User: The target is a SinR family protein from Lactobacillaceae.

Target sequence: MKPLVKTYMITYDLSKPGQDYSDFKKILTEDISNGVWCHFWDSSYLFQTNLTANEAMDKLRPAIDSTDRVIIVEAAKDHQGWMTDKQWDYINKMF

Starting antibody Fv, numbered sequentially along each chain: VH: EVQLVESGGGLVQPGGSLRLSCAASGYDFRYSKMHWVRQAPGKGLEWVGMIIPAVGSTRFNPNFKDRFTISADTSKNTAYLQMNSLRAEDTAVYYCATFRDYSNALDYWGQGTLVTVSS VL: DIQMTQSPSSLSASVGDRVTITCKSSQSLTVKYDGESPLAWYQQKPGKAPKLLIYWASKLQSGVPSRFSGSGSGTDFTLTISSLQPEDFATYYCQQSQGGTYTFGQGTKVEIK

Folding the sequences together gives this model.
């Protein structure tokens, strides 16, 4: 049993022009993260879940095609970047 | 293990309607694509469409111009193919099929249910 | 939409023969970055559901005899049976899964002479 919520970063290349990835985003934001996420660019989310990375990927599988690439990594507290103050407000709440 | 069982086939007159069912077990039905594939007697395989049960989104072979719809009831682990305005050329064995990996290859198939559209 | 054309439509061969079936796609089947092709081969015996043999153009499905092999890339793909056995009497289909839609070839019937 995983009682703790963990923070993850997901990045992806949904590589087909015109491919509708709304199913991917819906599963990630609603079923995996239960609404606790932020989205900086089209290709990445930072999110929280009580699922393992494997369990999260199992839920995303039907929304991913054989030509797509997706990776989820657990995010540790040591983080830094080049973001606006408003973006940092969202990011720092994840940790 | 994975089992897929189609039902609901039978004889129907042209212009009629029929709903096929695909009962699934042995895997996580909600988060796997479910496909419908048909095969007319003596003919090849034709992909009909698919559904993602968890979100209800579907995709179809363009040849089925809104005559068919696909749905799922996640509480019953069952997918449905609703066929309307049936024509003689819709006579076929209808399979449901799914996969369990990222290959998108269909590694699990039901045994099929026969639909006959005839006067 | 991506069309798949198989040749031949049928063939007759003797036990022990090497059999080659080809499949041609109307568009390149190429995964970005690594060039792999989302192409599968199926075997279907009369009265039975299809059985997966090959995926990713060349990868053998678990439990499938090693006499079956797949090759090809881009638009041209081949299924080879190195030494035909009596149980290989069947119809064979290729299938593409690029772009979230599926298209099958029209099938190749293999008959034992």
């Amino acid at each position: 049993m995983k009682p703790l919520v963990k923070t993850y970063m997901i990045t992806y290349d949904l590589s087909k022009p015109g491919q509708d990835y709304s199913d991917f985003k819906k599963i990630l934001t609603e079923d995996i993260s239960n609404g606790v996420w932020c989205h900086f660019w089209d290709s990445s989310y930072l999110f929280q879940t009580n699922l393992t990375a494997n369990e999260a990927m199992d839920k995303l599988r039907p929304a991913i095609d054989s030509t797509d690439r997706v990776i989820i990594v657990e995010a540790a507290k040591d983080h830094q970047g080049w973001m606006t103050d408003k973006q940092w407000d969202y990011i720092n709440k994840m940790f | 293990e994975v089992q897929l069982v189609e039902s609901g086939g039978g004889l129907v007159q042209p212009g009629g309607s029929l709903r096929l069912s695909c009962a699934a077990s042995g895997y996580d039905f909600r988060y796997s694509k479910m496909h419908w594939v048909r095969q007319a007697p003596g003919k090849g395989l034709e992909w009909v469409g698919m559904i993602i049960p968890a979100v209800g989104s579907t995709r179809f072979n363009p040849n089925f111009k809104d005559r068919f719809t696909i749905s799922a009831d996640t509480s019953k682990n069952t997918a449905y193919l609703q066929m309307n305005s049936l024509r003689a050329e819709d006579t076929a064995v209808y399979y449901c099929a799914t996969f369990r990996d990222y290959s998108n290859a269909l590694d699990y198939w039901g045994q099929g249910t026969l639909v006959t559209v005839s006067s | 939409d991506i069309q798949m054309t198989q040749s031949p439509s049928s063939l007759s061969a003797s036990v022990g023969d090497r059999v080659t079936i080809t499949c041609k796609s109307s568009q390149s089947l190429t995964v970005k970055y690594d060039g792999e092709s989302p192409l599968a081969w199926y075997q279907q015996k009369p009265g039975k559901a299809p059985k997966l043999l090959i995926y990713w153009a060349s990868k053998l499905q678990s439990g499938v005899p090693s006499r079956f092999s797949g090759s090809g890339s881009g638009t041209d793909f081949t299924l080879t049976i190195s030494s035909l056995q009596p149980e290989d009497f069947a119809t064979y289909y290729c299938q593409q899964s690029q772009g979230g839609t599926y298209t099958f070839g029209q099938g190749t019937k293999v008959e034992i002479k």

Advisor: All structures and effects on binding discussed here come from computation, not experiment.

User: Is heavy-chain S32W likely to hurt the interaction with the target?

Advisor: No, the predicted interaction stays about the same, so the starting design remains the template, the best design so far. Serine and tryptophan both only graze target P62, so the extra bulk finds little use. Nearby, heavy-chain V55 gains packing on target K26, but heavy-chain K33 loses its salt bridge to target D65, and heavy-chain R30 approaches the like-charged target K59.

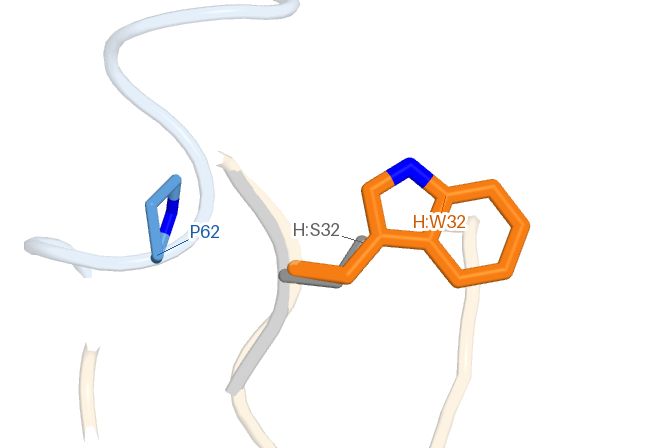
Heavy-chain S32W beside target P62, with the old side chain gray, the new one orange and target residues blue. In every panel, a dashed line is a polar contact in that particular model; the text counts only contacts that most of the models share.

User: I'm deciding whether to order heavy-chain S57N + light-chain V31Y. Does it bind better or worse than the template?

Advisor: Far worse, by prediction. In the template, heavy-chain S57 hydrogen-bonds to target D23 and light-chain V31 rests against target T67. Both replacements are larger and might crowd these sites, but the complex cannot be modelled reliably, so the cause is unclear.

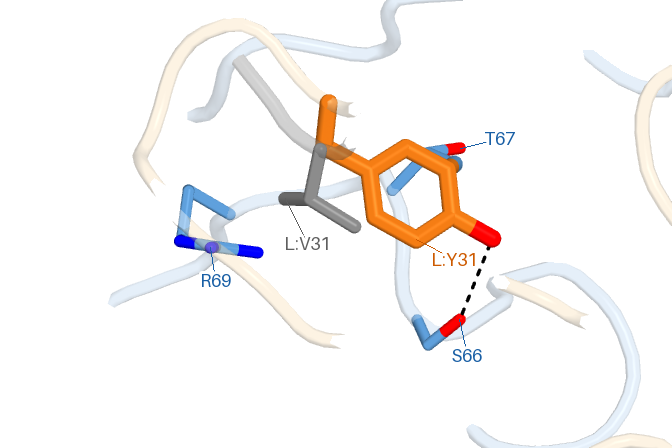
Light-chain V31Y with target S66, T67 and R69.

User: Would you expect heavy-chain S57N + light-chain D34G to destabilise the complex?

Advisor: Yes, it is predicted to be much less stable, again without a trustworthy pose. Glycine cannot keep the salt bridge from light-chain D34 to target R69, and asparagine may not reproduce serine's bond to target D23. Appearing in both poor candidates makes S57N a suspect, though neither isolates it.

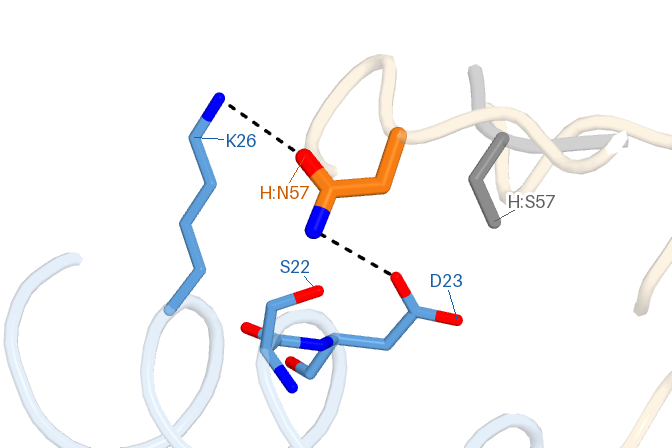
Heavy-chain S57N with target S22, D23 and K26.

User: Is light-chain Y33F likely to weaken the interaction?

Advisor: No, predicted binding hardly changes, and the template stays. The tyrosine packs against target D13 and hydrogen-bonds to it, whereas phenylalanine lacks the hydroxyl and only brushes that residue. The bond seems to be worth little, perhaps because water can satisfy the aspartate instead.

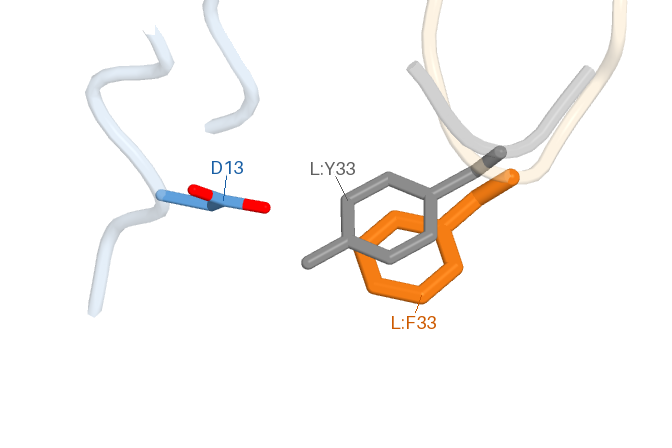
Light-chain Y33F beside target D13.

User: Does heavy-chain Y31F bind better or worse than the template?

Advisor: Neither, it is predicted to be about the same. The hydrogen bond to target D31 goes, but the ring stays against target K59 and P62 and adds packing on target I27 and D31. Elsewhere, heavy-chain V55 and Y102 gain packing while heavy-chain K33 loses its salt bridge. Gains and losses plausibly cancel, and the hydroxyl looks dispensable.

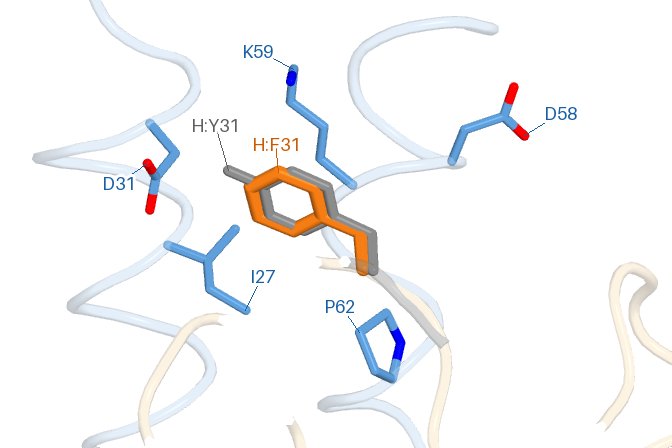
Heavy-chain Y31F among target I27, D31, D58, K59 and P62.

User: Would you expect light-chain Q98Y to destabilise the complex?

Advisor: No, the complex is predicted to be far more stable, and this candidate becomes the template. Tyrosine packs on target T67 just as glutamine does, but its surroundings change. Light-chain S97 and G99 gain backbone hydrogen bonds with target S66, and heavy-chain N104 now packs on that serine too. The broad, rigid ring may seat the binder's loop more snugly against this target loop.

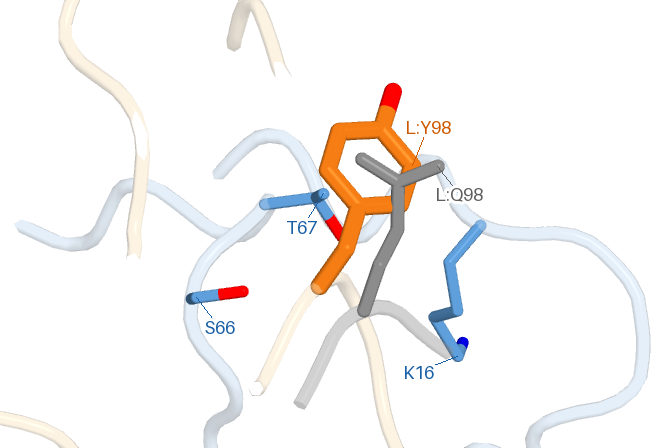
Light-chain Q98Y with target K16, S66 and T67.

User: Is light-chain V31F likely to hurt the interaction?

Advisor: Yes, predicted binding drops. Valine contacts target T67, and phenylalanine reaches target S66 as well, but light-chain Y33 loses both its packing and its hydrogen bond with target D13. Since that bond alone seems dispensable, the cost may come from the bulky ring shifting the light-chain loop more generally.

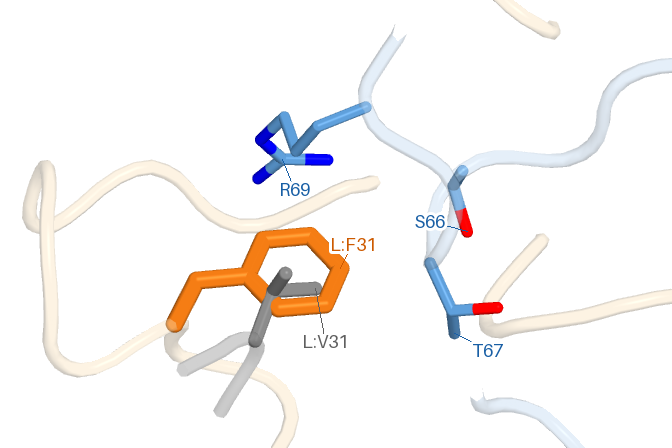
Light-chain V31F with target S66, T67 and R69.

User: Should I expect better or worse binding from heavy-chain V55T + D101G?

Advisor: Better. Predicted binding improves, and both edits join the template. Threonine has valine's branched shape, so it keeps the packing on target D23 and I27 while its hydroxyl adds a hydrogen bond to D23. Heavy-chain D101 only skims target R61, whereas glycine makes a backbone hydrogen bond with it, perhaps through greater flexibility. Heavy-chain R59 also gains a salt bridge to target D20, and heavy-chain Y31 packs on target I27. The two edits' shares cannot be separated.

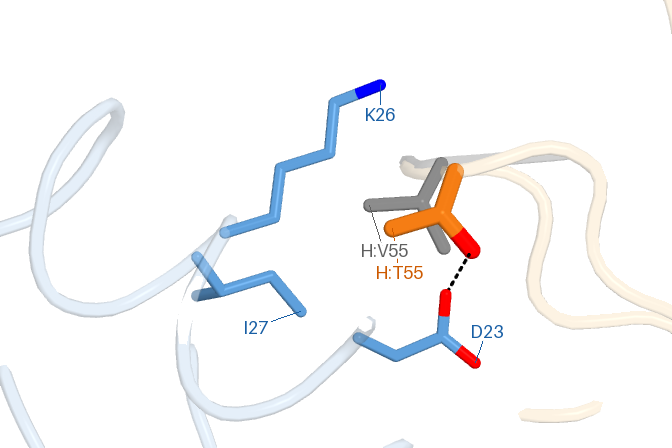
Heavy-chain V55T with target D23, K26 and I27.

User: Would heavy-chain R100K + light-chain S97N destabilise the complex?

Advisor: No, computed stability is about the same, so the template is kept. Light-chain N97 preserves serine's backbone hydrogen bond with target S66. Heavy-chain K100 loses arginine's backbone bond with target R61 and makes no lasting contact. The links from heavy-chain K33 to the target I64 backbone and from heavy-chain R59 to target D20 also disappear. The contacts don't explain why these losses cost so little.

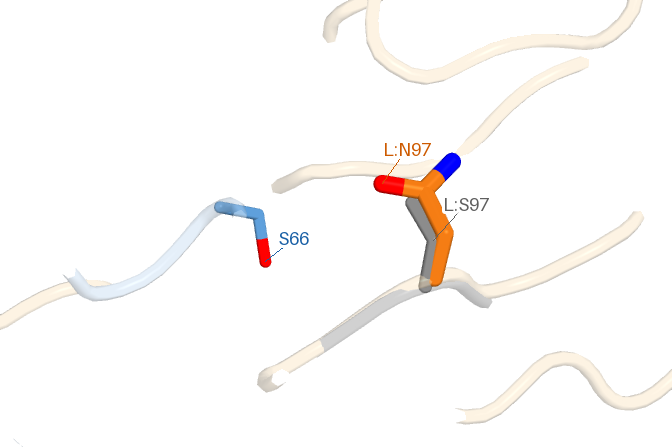
Light-chain S97N beside target S66.

User: Is heavy-chain Y31K + light-chain K32E likely to hurt the interaction?

Advisor: Yes, the predicted interaction weakens. Heavy-chain K31 packs on target D58 and K59 and makes a backbone hydrogen bond with target R61, but gives up tyrosine's contacts with target I27, D31 and P62. Light-chain K32 only grazes target D13, and glutamate, sharing that aspartate's charge, has no stable contact. Losing the ring's nonpolar packing is a plausible cause, though the charge reversal may contribute.

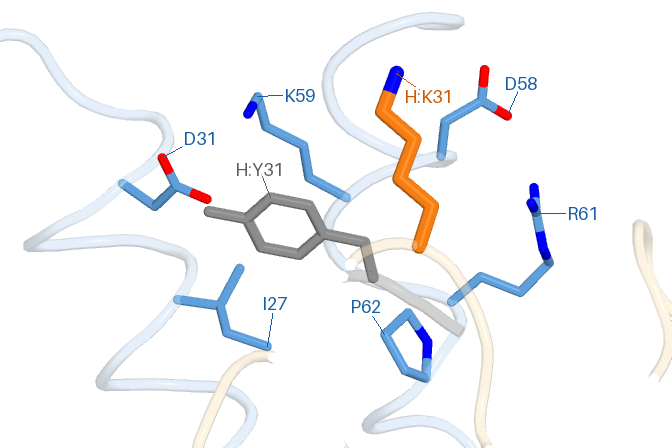
Heavy-chain Y31K among target I27, D31, D58, K59, R61 and P62.

User: If I order light-chain Y98H + G99L, does it bind better or worse than the template?

Advisor: Worse, according to the prediction. The smaller histidine only brushes target S66 and T67. Leucine takes over packing on T67 and forms a backbone hydrogen bond with target K16, but glycine's bond with S66 is lost. Heavy-chain N104 also leaves target S66, and heavy-chain K33 and R59 lose polar contacts. A new salt bridge from light-chain K32 to target D13 apparently cannot offset the looser hold on the target loop.

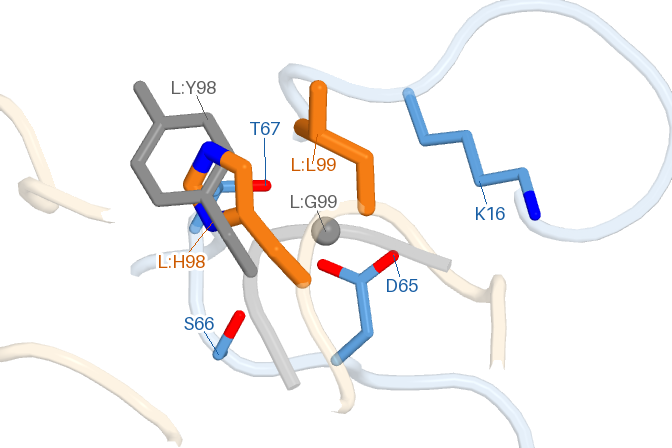
Light-chain Y98H + G99L with target K16, D65, S66 and T67.

User: Would you expect heavy-chain T55N + G101W to destabilise the complex?

Advisor: Yes, the modelled complex is far less stable. Asparagine still hydrogen-bonds to target D23 but loses threonine's packing on target D23 and I27. Tryptophan loses glycine's backbone bond with target R61 and finds no steady partner, and the salt bridge from heavy-chain R59 to target D20 goes. This suggests that compact residues suit these sites, though either edit could dominate.

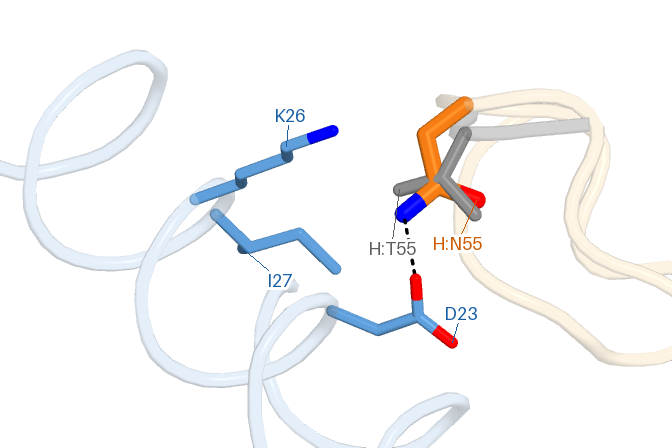
Heavy-chain T55N with target D23, K26 and I27.

User: Is heavy-chain R100L + light-chain V31I likely to harm binding?

Advisor: No, predicted binding is about level, and the template stands. Leucine keeps the backbone hydrogen bond with target R61, so that bond does not need arginine's charge. Isoleucine extends valine's packing from target T67 to S66, while heavy-chain Y31 slips off target I27. Unlike phenylalanine, this modest enlargement leaves light-chain Y33 on target D13.

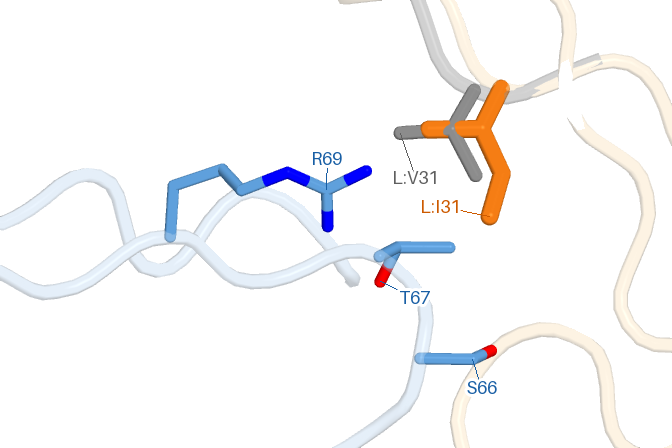
Light-chain V31I with target S66, T67 and R69.

User: Does heavy-chain N104R + light-chain Y33V bind better or worse than the template?

Advisor: Much worse, as modelled. Arginine trades asparagine's packing on target S66 for packing on target I64 and D65 and a hydrogen bond to the I64 backbone. Heavy-chain K33 loses its own bond to that backbone, and heavy-chain G101 loses its bond with target R61. Light-chain V33 leaves target D13 for R69. The long arginine may be displacing its neighbours, but its effect isn't isolated from the valine's.

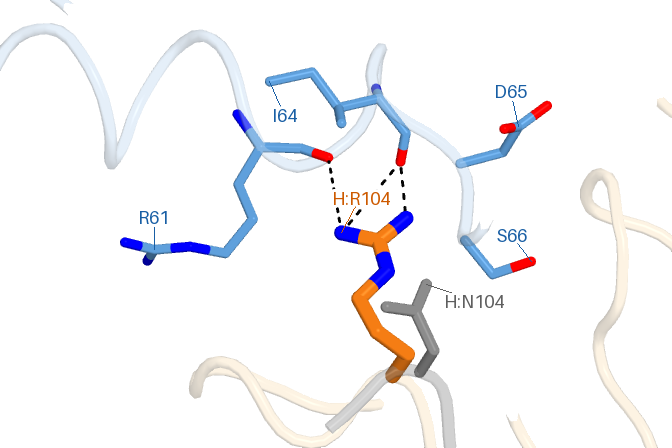
Heavy-chain N104R with target R61, I64, D65 and S66.

User: Would heavy-chain R100I + light-chain Y33D destabilise the complex?

Advisor: No, predicted stability is about the same, leaving the template unchanged. Isoleucine retains the backbone bond with target R61. Light-chain D33 loses tyrosine's contacts with target D13, but light-chain K32 forms a salt bridge there and bonds to the target T67 backbone. Heavy-chain Y102 also gains a hydrogen bond to target D58. These gains may balance the losses, which include heavy-chain Y31 on target I27 and heavy-chain R59 on target D20.

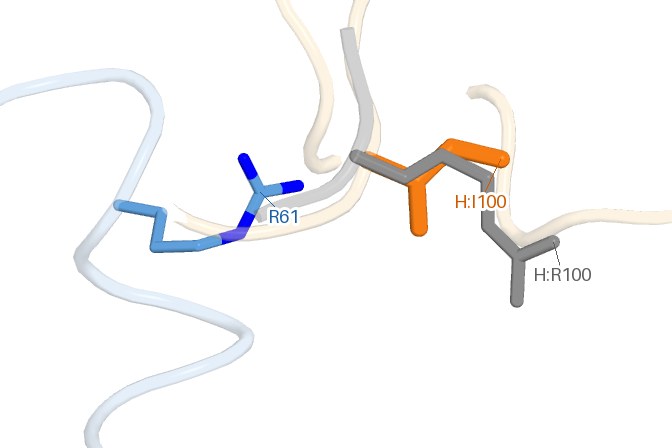
Heavy-chain R100I beside target R61.

User: Which design comes out best, and what does this target want from a binder?

Advisor: The best carries light-chain Q98Y and heavy-chain V55T + D101G. It is predicted to bind far better than the start, with moderate confidence in the modelled interface.

Final sequence: VH: EVQLVESGGGLVQPGGSLRLSCAASGYDFRYSKMHWVRQAPGKGLEWVGMIIPATGSTRFNPNFKDRFTISADTSKNTAYLQMNSLRAEDTAVYYCATFRGYSNALDYWGQGTLVTVSS VL: DIQMTQSPSSLSASVGDRVTITCKSSQSLTVKYDGESPLAWYQQKPGKAPKLLIYWASKLQSGVPSRFSGSGSGTDFTLTISSLQPEDFATYYCQQSYGGTYTFGQGTKVEIK

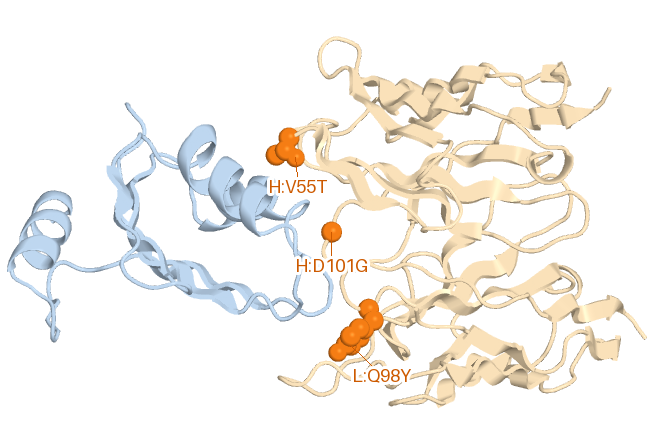
The whole final complex, with the target pale blue, the binder pale orange and side chains that differ from the start as orange spheres.

The predictions favor a close fit around target S66 and T67. That means tyrosine at light-chain 98, backbone hydrogen bonds from light-chain 97 and glycine 99, and compact side chains at light-chain 31 and heavy-chain 104.

Along the target's helices, they favor an aromatic ring at heavy-chain 31 against target I27, K59 and P62, small hydroxyl-bearing residues at heavy-chain 55 and 57 for target D23, and glycine at heavy-chain 101 beside target R61. Light-chain D34 is worth keeping opposite target R69. Several of these preferences rest on paired edits and are less certain.

Heavy-chain 32 and 100 and light-chain 33 look more tolerant. The predictions argue against an aromatic ring at light-chain 31 and, more tentatively, against asparagine at heavy-chain 55 or 57, lysine at heavy-chain 31, and bulky side chains at heavy-chain 101 or 104 or light-chain 99.